Researcher: The site on this DUF952-domain-containing protein from Dacrymycetaceae mixes greasy side chains with acidic and basic ones. How does a minibinder cover the former while accommodating the charges beside them?

Target sequence: MSEPTPAPSYIYKILPTAPPTPLPDVFPLSELDRNDGFIHLSVHSQLLRTLSRFFADSEEVSLLKVDYPTVKPQIKWETIKSGEVFPHLYRDLTASDVASWKTLTRRTPGSSGSSNSGWEGALEQSVTEGWLE

Starting binder sequence: GLSAEEVRARVRRYGIRRNREIIDRELARARISPEAAREVAADFTYSFPVTVWEELEDTPPGELLAIVEPILRRHRRAIRRSIARVQEARRAQ

Predicted starting complex, target first:
Amino acid sequence: MSEPTPAPSYIYKILPTAPPTPLPDVFPLSELDRNDGFIHLSVHSQLLRTLSRFFADSEEVSLLKVDYPTVKPQIKWETIKSGEVFPHLYRDLTASDVASWKTLTRRTPGSSGSSNSGWEGALEQSVTEGWLE
Amino acid sequence: GLSAEEVRARVRRYGIRRNREIIDRELARARISPEAAREVAADFTYSFPVTVWEELEDTPPGELLAIVEPILRRHRRAIRRSIARVQEARRAQ
């Protein structure tokens, strides 16, 4: 039940499809978010496991890079059944909360001796590009 | 036999396949735009694995199929409600 130390500058929303351009003033709730009563977000360190578990068969997702200080007053850090602590947003997500977004394309694992999982490689590339913090 | 994790993996794959079949059937019957159908399909494709993972983590292996079938029924009802919401929004125009 606690915020990480140090607190993140950004947290991320995974979307199964690309958002509209321009971004909507208020993002529609996914079925999962609607049922649970809060918006599911992830810190950077949680993205690989989440993508690998729940998006393993997807070729791409979109990530919204959410400004943490802006959303922090409505974030609760809650422990899920696995024991992991996730940030849950108890209000609508708006375009003004989003610093940027991109499509993340799952990479085909390498066919030679040095390989990353499809999501691991995509995430590493986003770190190298300076986007994923 | 199979370890608990292997049984969970098999039940998860079964549930994911069944969920896709349900999504496809409900959307084939629906009178909604192709764009709305794609959004509903994407939403329920991703929400189902999260639900299954959480339910299966605490369930003994011998009970796993008994858990997945009610989840599938709940998801079918939720898909139908989502389609109805799309249909109602269109009529309100």

Modeller: It starts by laying its second helix across the target's P16, L32, F54 and F55. The binder's D43 hydrogen-bonds to the backbone of target E31, and R85, on its third helix, forms a salt bridge with that glutamate. All structures and outcomes here come from computation, not experiment.

Researcher: Do the binder changes P49I and E54D together weaken or strengthen binding?

Modeller: They strengthen predicted binding, and this variant becomes the parent, the design on which later changes are made. Proline only grazes the target's F54, whereas isoleucine rests against the ring and generally suits a helix better. Binder residue 54 stays at the fringe of target K81. The added hydrophobic contact is a plausible cause, but neither change is tested alone.

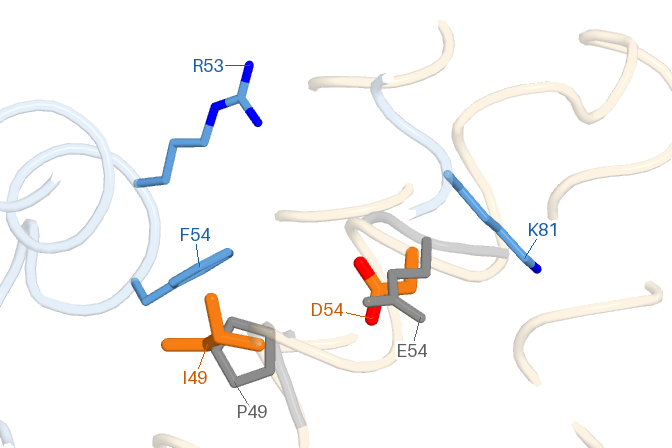
P49I and E54D near the target's R53, F54 and K81, with old side chains gray, new ones orange and target residues blue. Throughout, dashed lines are the polar contacts of just the one model drawn; the text follows the consensus of the predictions, so the two can differ.

Researcher: In your view, do W53F and A78L make the binder stick better?

Modeller: No, predicted binding is worse. Phenylalanine meets the target's R53 and F54 as tryptophan does, with a smaller ring. At binder position 78, a faint contact with target E31 gives way to one with N35. The binder's S47 also loses touch with E31, and either change could be responsible.

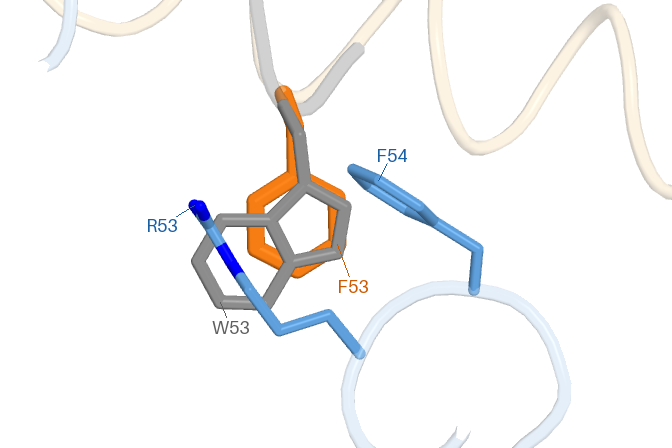
W53F beside the target's R53 and F54.

Researcher: Do S47P and R85K improve binding?

Modeller: No, they make modelled binding far worse, and the binder cannot be placed reliably. In the parent, S47 lies against the target's E31 and L32, while R85 pairs with E31. Proline may distort the helix and lysine may reach less well, but there are no dependable new contacts to judge by.

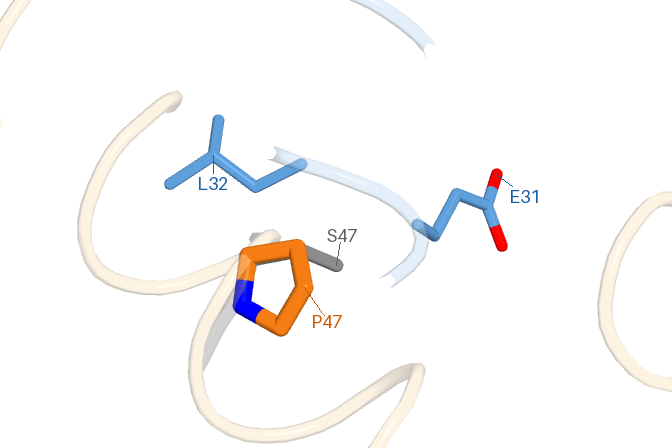
S47P beside the target's E31 and L32.

Researcher: Do D43R and A78N weaken or strengthen binding?

Modeller: They weaken it greatly in the prediction, leaving the binder's position uncertain. Its D43 normally nestles against the target's S30 and E31, bonding to the latter's backbone, while A78 just brushes E31. Long, positive arginine probably cannot reproduce that fit, though A78N may contribute.

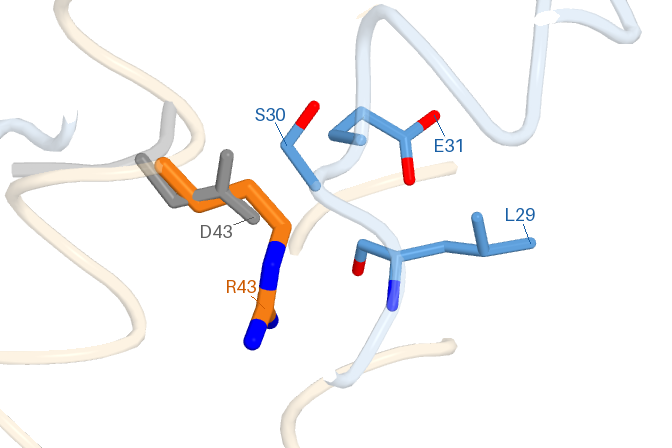
D43R near the target's L29, S30 and E31, with the variant laid onto the parent's pose.

Researcher: Would A42L and Y46R make the binder stick better?

Modeller: No, binding is predicted to be far worse, with no trustworthy arrangement of the complex. The parent's A42 sits against target P16, and its Y46 covers the target's L32, F54 and F55. Leucine might crowd the first spot, and arginine would bring charge into the greasy second one.

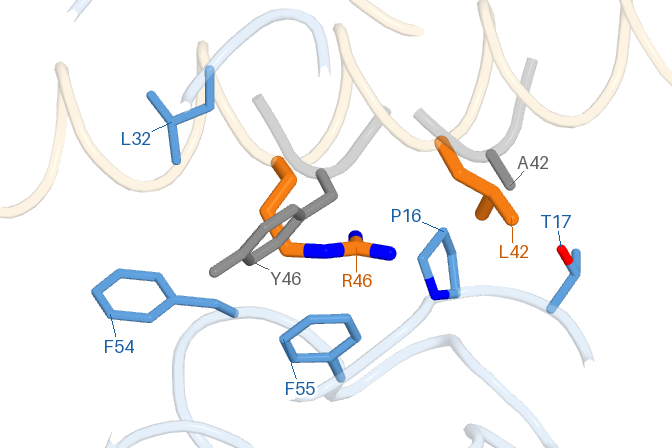
Y46R and A42L near the target's P16, T17, L32, F54 and F55.

Researcher: Do F44Y and Y46F improve binding?

Modeller: No, computed binding is far worse. The binder's new Y44 keeps its contact with target E31 and adds a hydrogen bond, while its F46 retains the tyrosine's three hydrophobic partners. The contacts don't explain the drop, and either the added or the removed hydroxyl could matter.

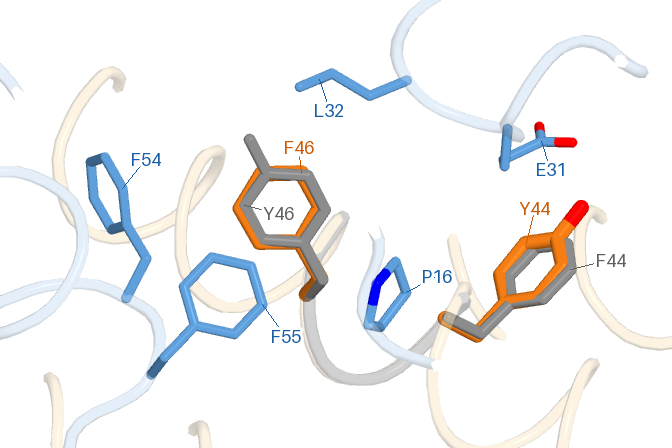
Y46F and F44Y near the target's P16, E31, L32, F54 and F55.

Researcher: Does Y46W weaken or strengthen binding?

Modeller: It weakens predicted binding sharply. Tryptophan keeps the target's F55 but trades L32 and F54 for P16 and S58. This is a lone change, so I infer that the larger ring system fits this spot poorly.

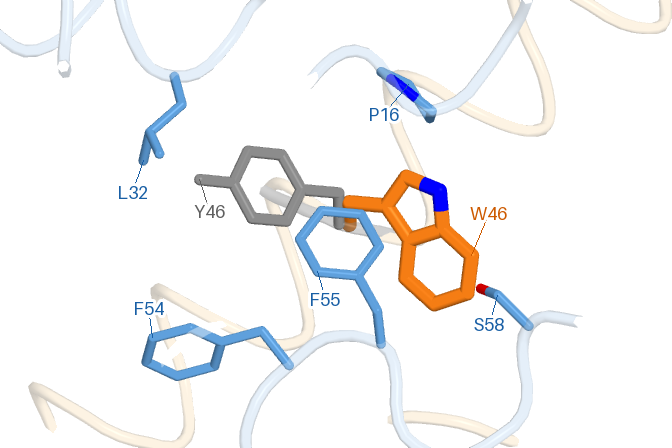
Y46W among the target's P16, L32, F54, F55 and S58.

Researcher: Do you expect V50F and R85W to make the binder stick better?

Modeller: No, I expect worse binding. Phenylalanine touches the target's L32 and F54 just as valine does, so its bulk brings no new partner. Tryptophan stays against target R34 but gives up the salt bridge to E31, and the binder's R81 now lies near the likewise positive R34. Crowding or charge could be at fault.

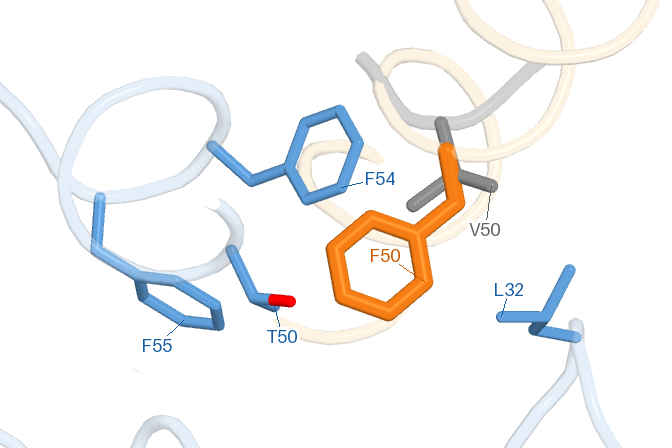
V50F near the target's L32, T50, F54 and F55.

Researcher: Does R20N improve binding?

Modeller: No, it is roughly neutral in the prediction, so the parent stays. This position on the binder's first helix has no persistent target contact with either side chain.

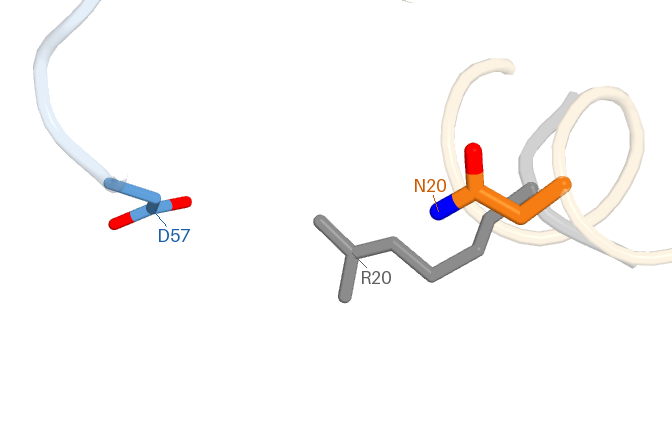
R20N with the target's D57.

Researcher: Does E55Q weaken or strengthen binding?

Modeller: Neither; modelled binding is steady, and the change is not kept. The glutamate only skims the target's K81, and glutamine makes no lasting contact. That marginal charge seems to contribute little.

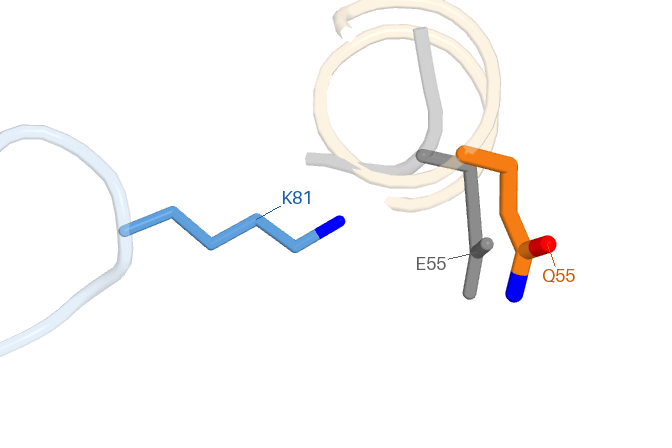
E55Q near the target's K81.

Researcher: Does V50I make the binder stick better?

Modeller: No, predicted binding is worse. Isoleucine keeps the target's L32 and F54, but the binder's Y46 leaves L32, meeting P16 and hydrogen-bonding to S58. Taken with the phenylalanine variant, this suggests little spare room at binder position 50.

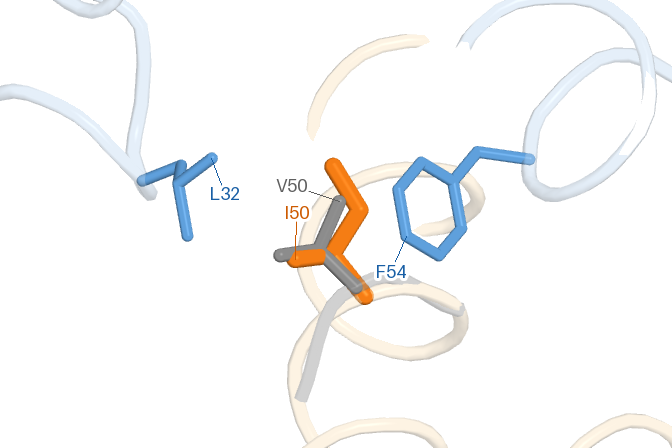
V50I beside the target's L32 and F54.

Researcher: Do Y46V and W53D improve binding?

Modeller: No, they make computed binding worse. Valine holds on to the target's F54 and F55 but misses L32. Aspartate forms a salt bridge with target R53 while abandoning F54, and the binder's E39 gains a hydrogen bond to target T17. The polar gains apparently fail to repay the lost ring contacts.

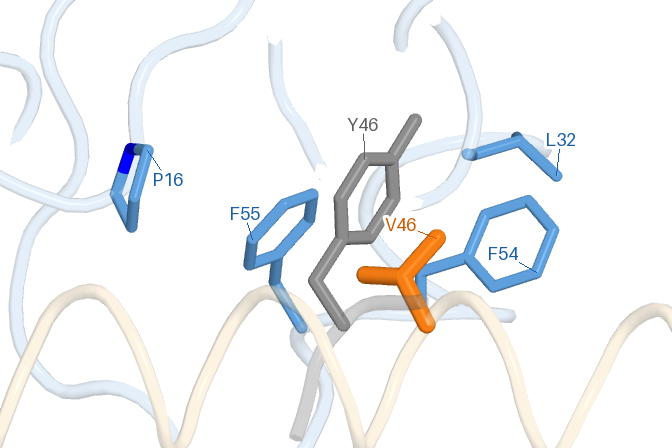
Y46V among the target's P16, L32, F54 and F55.

Researcher: Does D43N weaken or strengthen binding?

Modeller: It weakens predicted binding greatly. Asparagine still touches the target's S30 but loses E31, including the backbone hydrogen bond, and the binder's R85 slips off target R34. The two side chains are nearly the same size, so the carboxylate, a strong acceptor for a backbone NH, probably matters.

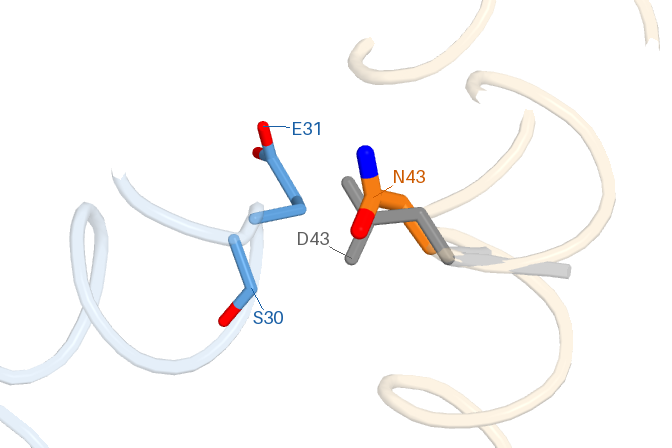
D43N beside the target's S30 and E31.

Researcher: Would H75Y make the binder stick better?

Modeller: Yes, it improves predicted binding and is carried forward. Histidine has no stable contact from this spot on the third helix, whereas tyrosine just reaches the target's E31. The binder's S47 also gains a hydrogen bond to the backbone of target L32, so the benefit may come partly from better seating of the second helix.

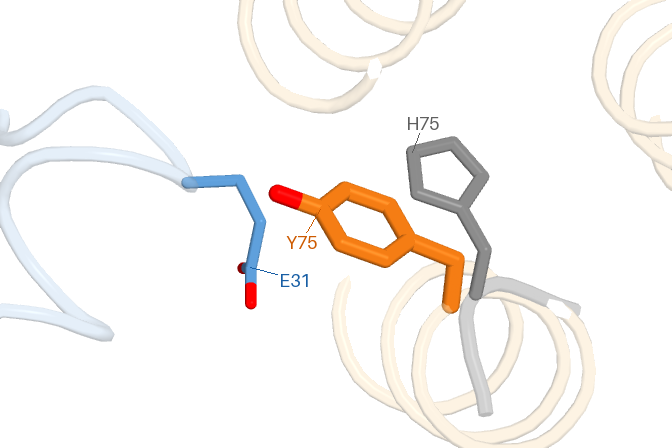
H75Y near the target's E31.

Researcher: Do E39V and W53H improve binding?

Modeller: Yes, modelled binding improves, and both join the parent. Valine, like glutamate, only brushes the target's T17. Histidine keeps a ring against target F54 but lets go of R53. The binder's A78 settles against target E31, and its Y46 leaves L32 for P16 and a hydrogen bond to S58. That tyrosine shift also accompanies V50I, so it cannot by itself explain the gain, and neither change can be credited alone.

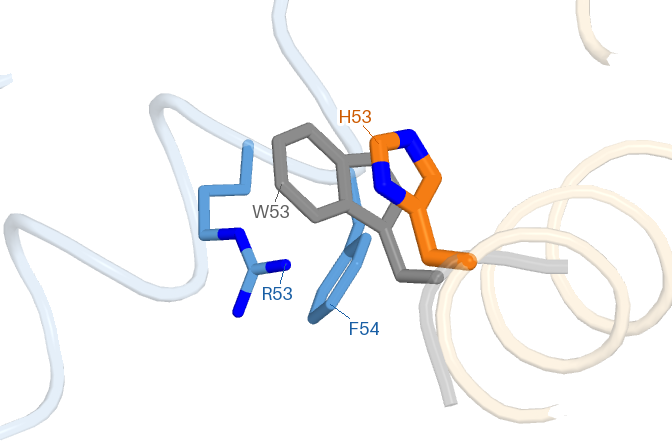
W53H beside the target's R53 and F54.

Researcher: Does R74H weaken or strengthen binding?

Modeller: Neither; predicted binding holds steady, and arginine stays. Both side chains hydrogen-bond to the target's N35, and histidine's extra contact with it brings no evident benefit.

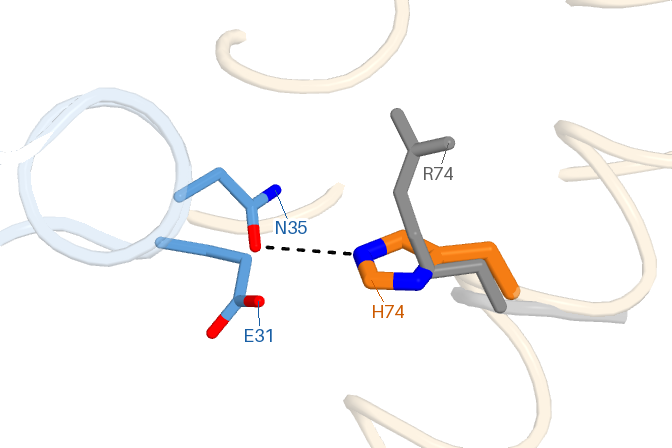
R74H near the target's E31 and N35.

Researcher: In your view, do E55Q and E57D make the binder stick better?

Modeller: No, computed binding stays roughly where it is, and neither is kept. Binder residue 55 remains at the edge of the target's K81. In the binder's loop, residue 57 swaps contact with K81 for a salt bridge to target R53, perhaps an even trade.

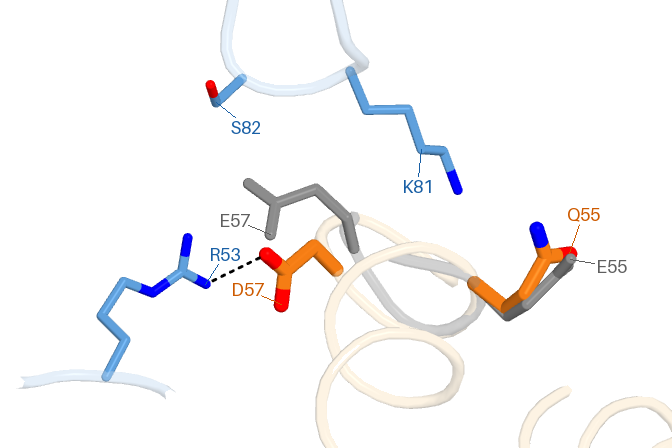
E57D and E55Q near the target's R53, K81 and S82.

Researcher: Does D54T improve binding?

Modeller: No, it is predicted to be roughly neutral, so aspartate stays. In the current parent, D54 has a backbone hydrogen bond with the target's K81, which threonine only grazes. That link appears dispensable.

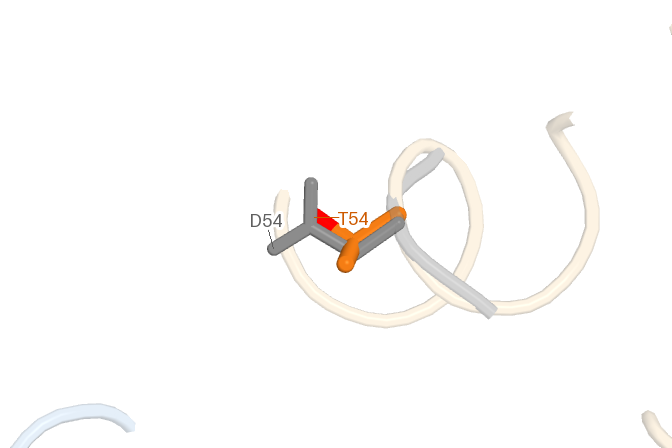
D54T, with no target residue close enough to be drawn.

Researcher: Do D43E and E55Y weaken or strengthen binding?

Modeller: They weaken predicted binding severely. Glutamate keeps the target's S30 and the backbone bond to E31, but no longer lies snugly against E31. Tyrosine remains marginal to target K81. The binder's Y46 and S47 lose their hydrogen bonds, and its E57 leaves K81. Y46 returns to target L32 and R85 regains a salt bridge to E31, without rescuing the variant. I suspect the longer acid displaces the helix, though E55Y is not excluded.

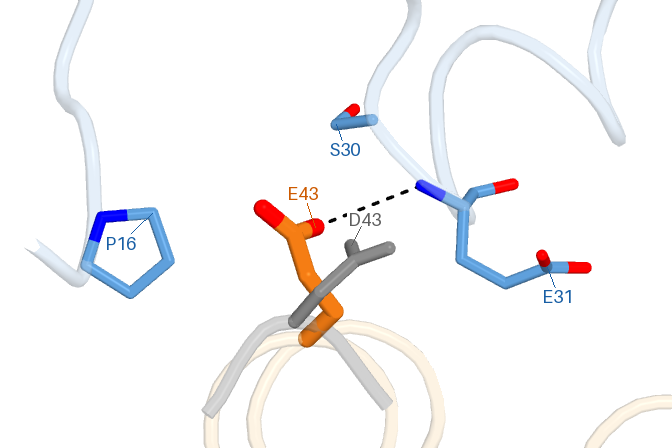
D43E near the target's P16, S30 and E31.

Researcher: Which design is best overall?

Modeller: The one carrying P49I, E54D, H75Y, E39V and W53H. It is predicted to bind far better than the start, with a confidently modelled interface.

Final binder sequence: GLSAEEVRARVRRYGIRRNREIIDRELARARISPEAARVVAADFTYSFIVTVHDELEDTPPGELLAIVEPILRRYRRAIRRSIARVQEARRAQ

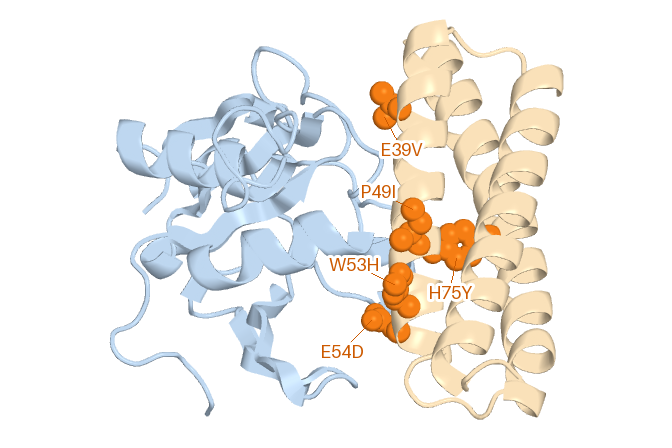
The whole final complex, with the target pale blue, the binder pale orange and side chains that differ from the start as orange spheres.

Researcher: What does this target want from a binder?

Modeller: The predictions favor a closely fitted second helix. At the target's S30–L32 stretch, they favor aspartate at binder position 43 and serine at 47, each bonding to target backbone. Across the hydrophobic patch, they favor tyrosine at binder position 46, compact valine at 50 and, on evidence from paired changes, isoleucine at 49 and histidine at 53 against target F54. On the third helix, tyrosine at 75 is favored beside target E31.

The binder's A42, F44, A78 and R85 also line the interface, though they are only changed in pairs. Its positions 20, 54, 55, 57 and 74 tolerate the alternatives tried. The predictions argue against replacing the binder's D43 or Y46, enlarging its V50, and probably putting proline at 47 or giving up ring contacts for a salt bridge.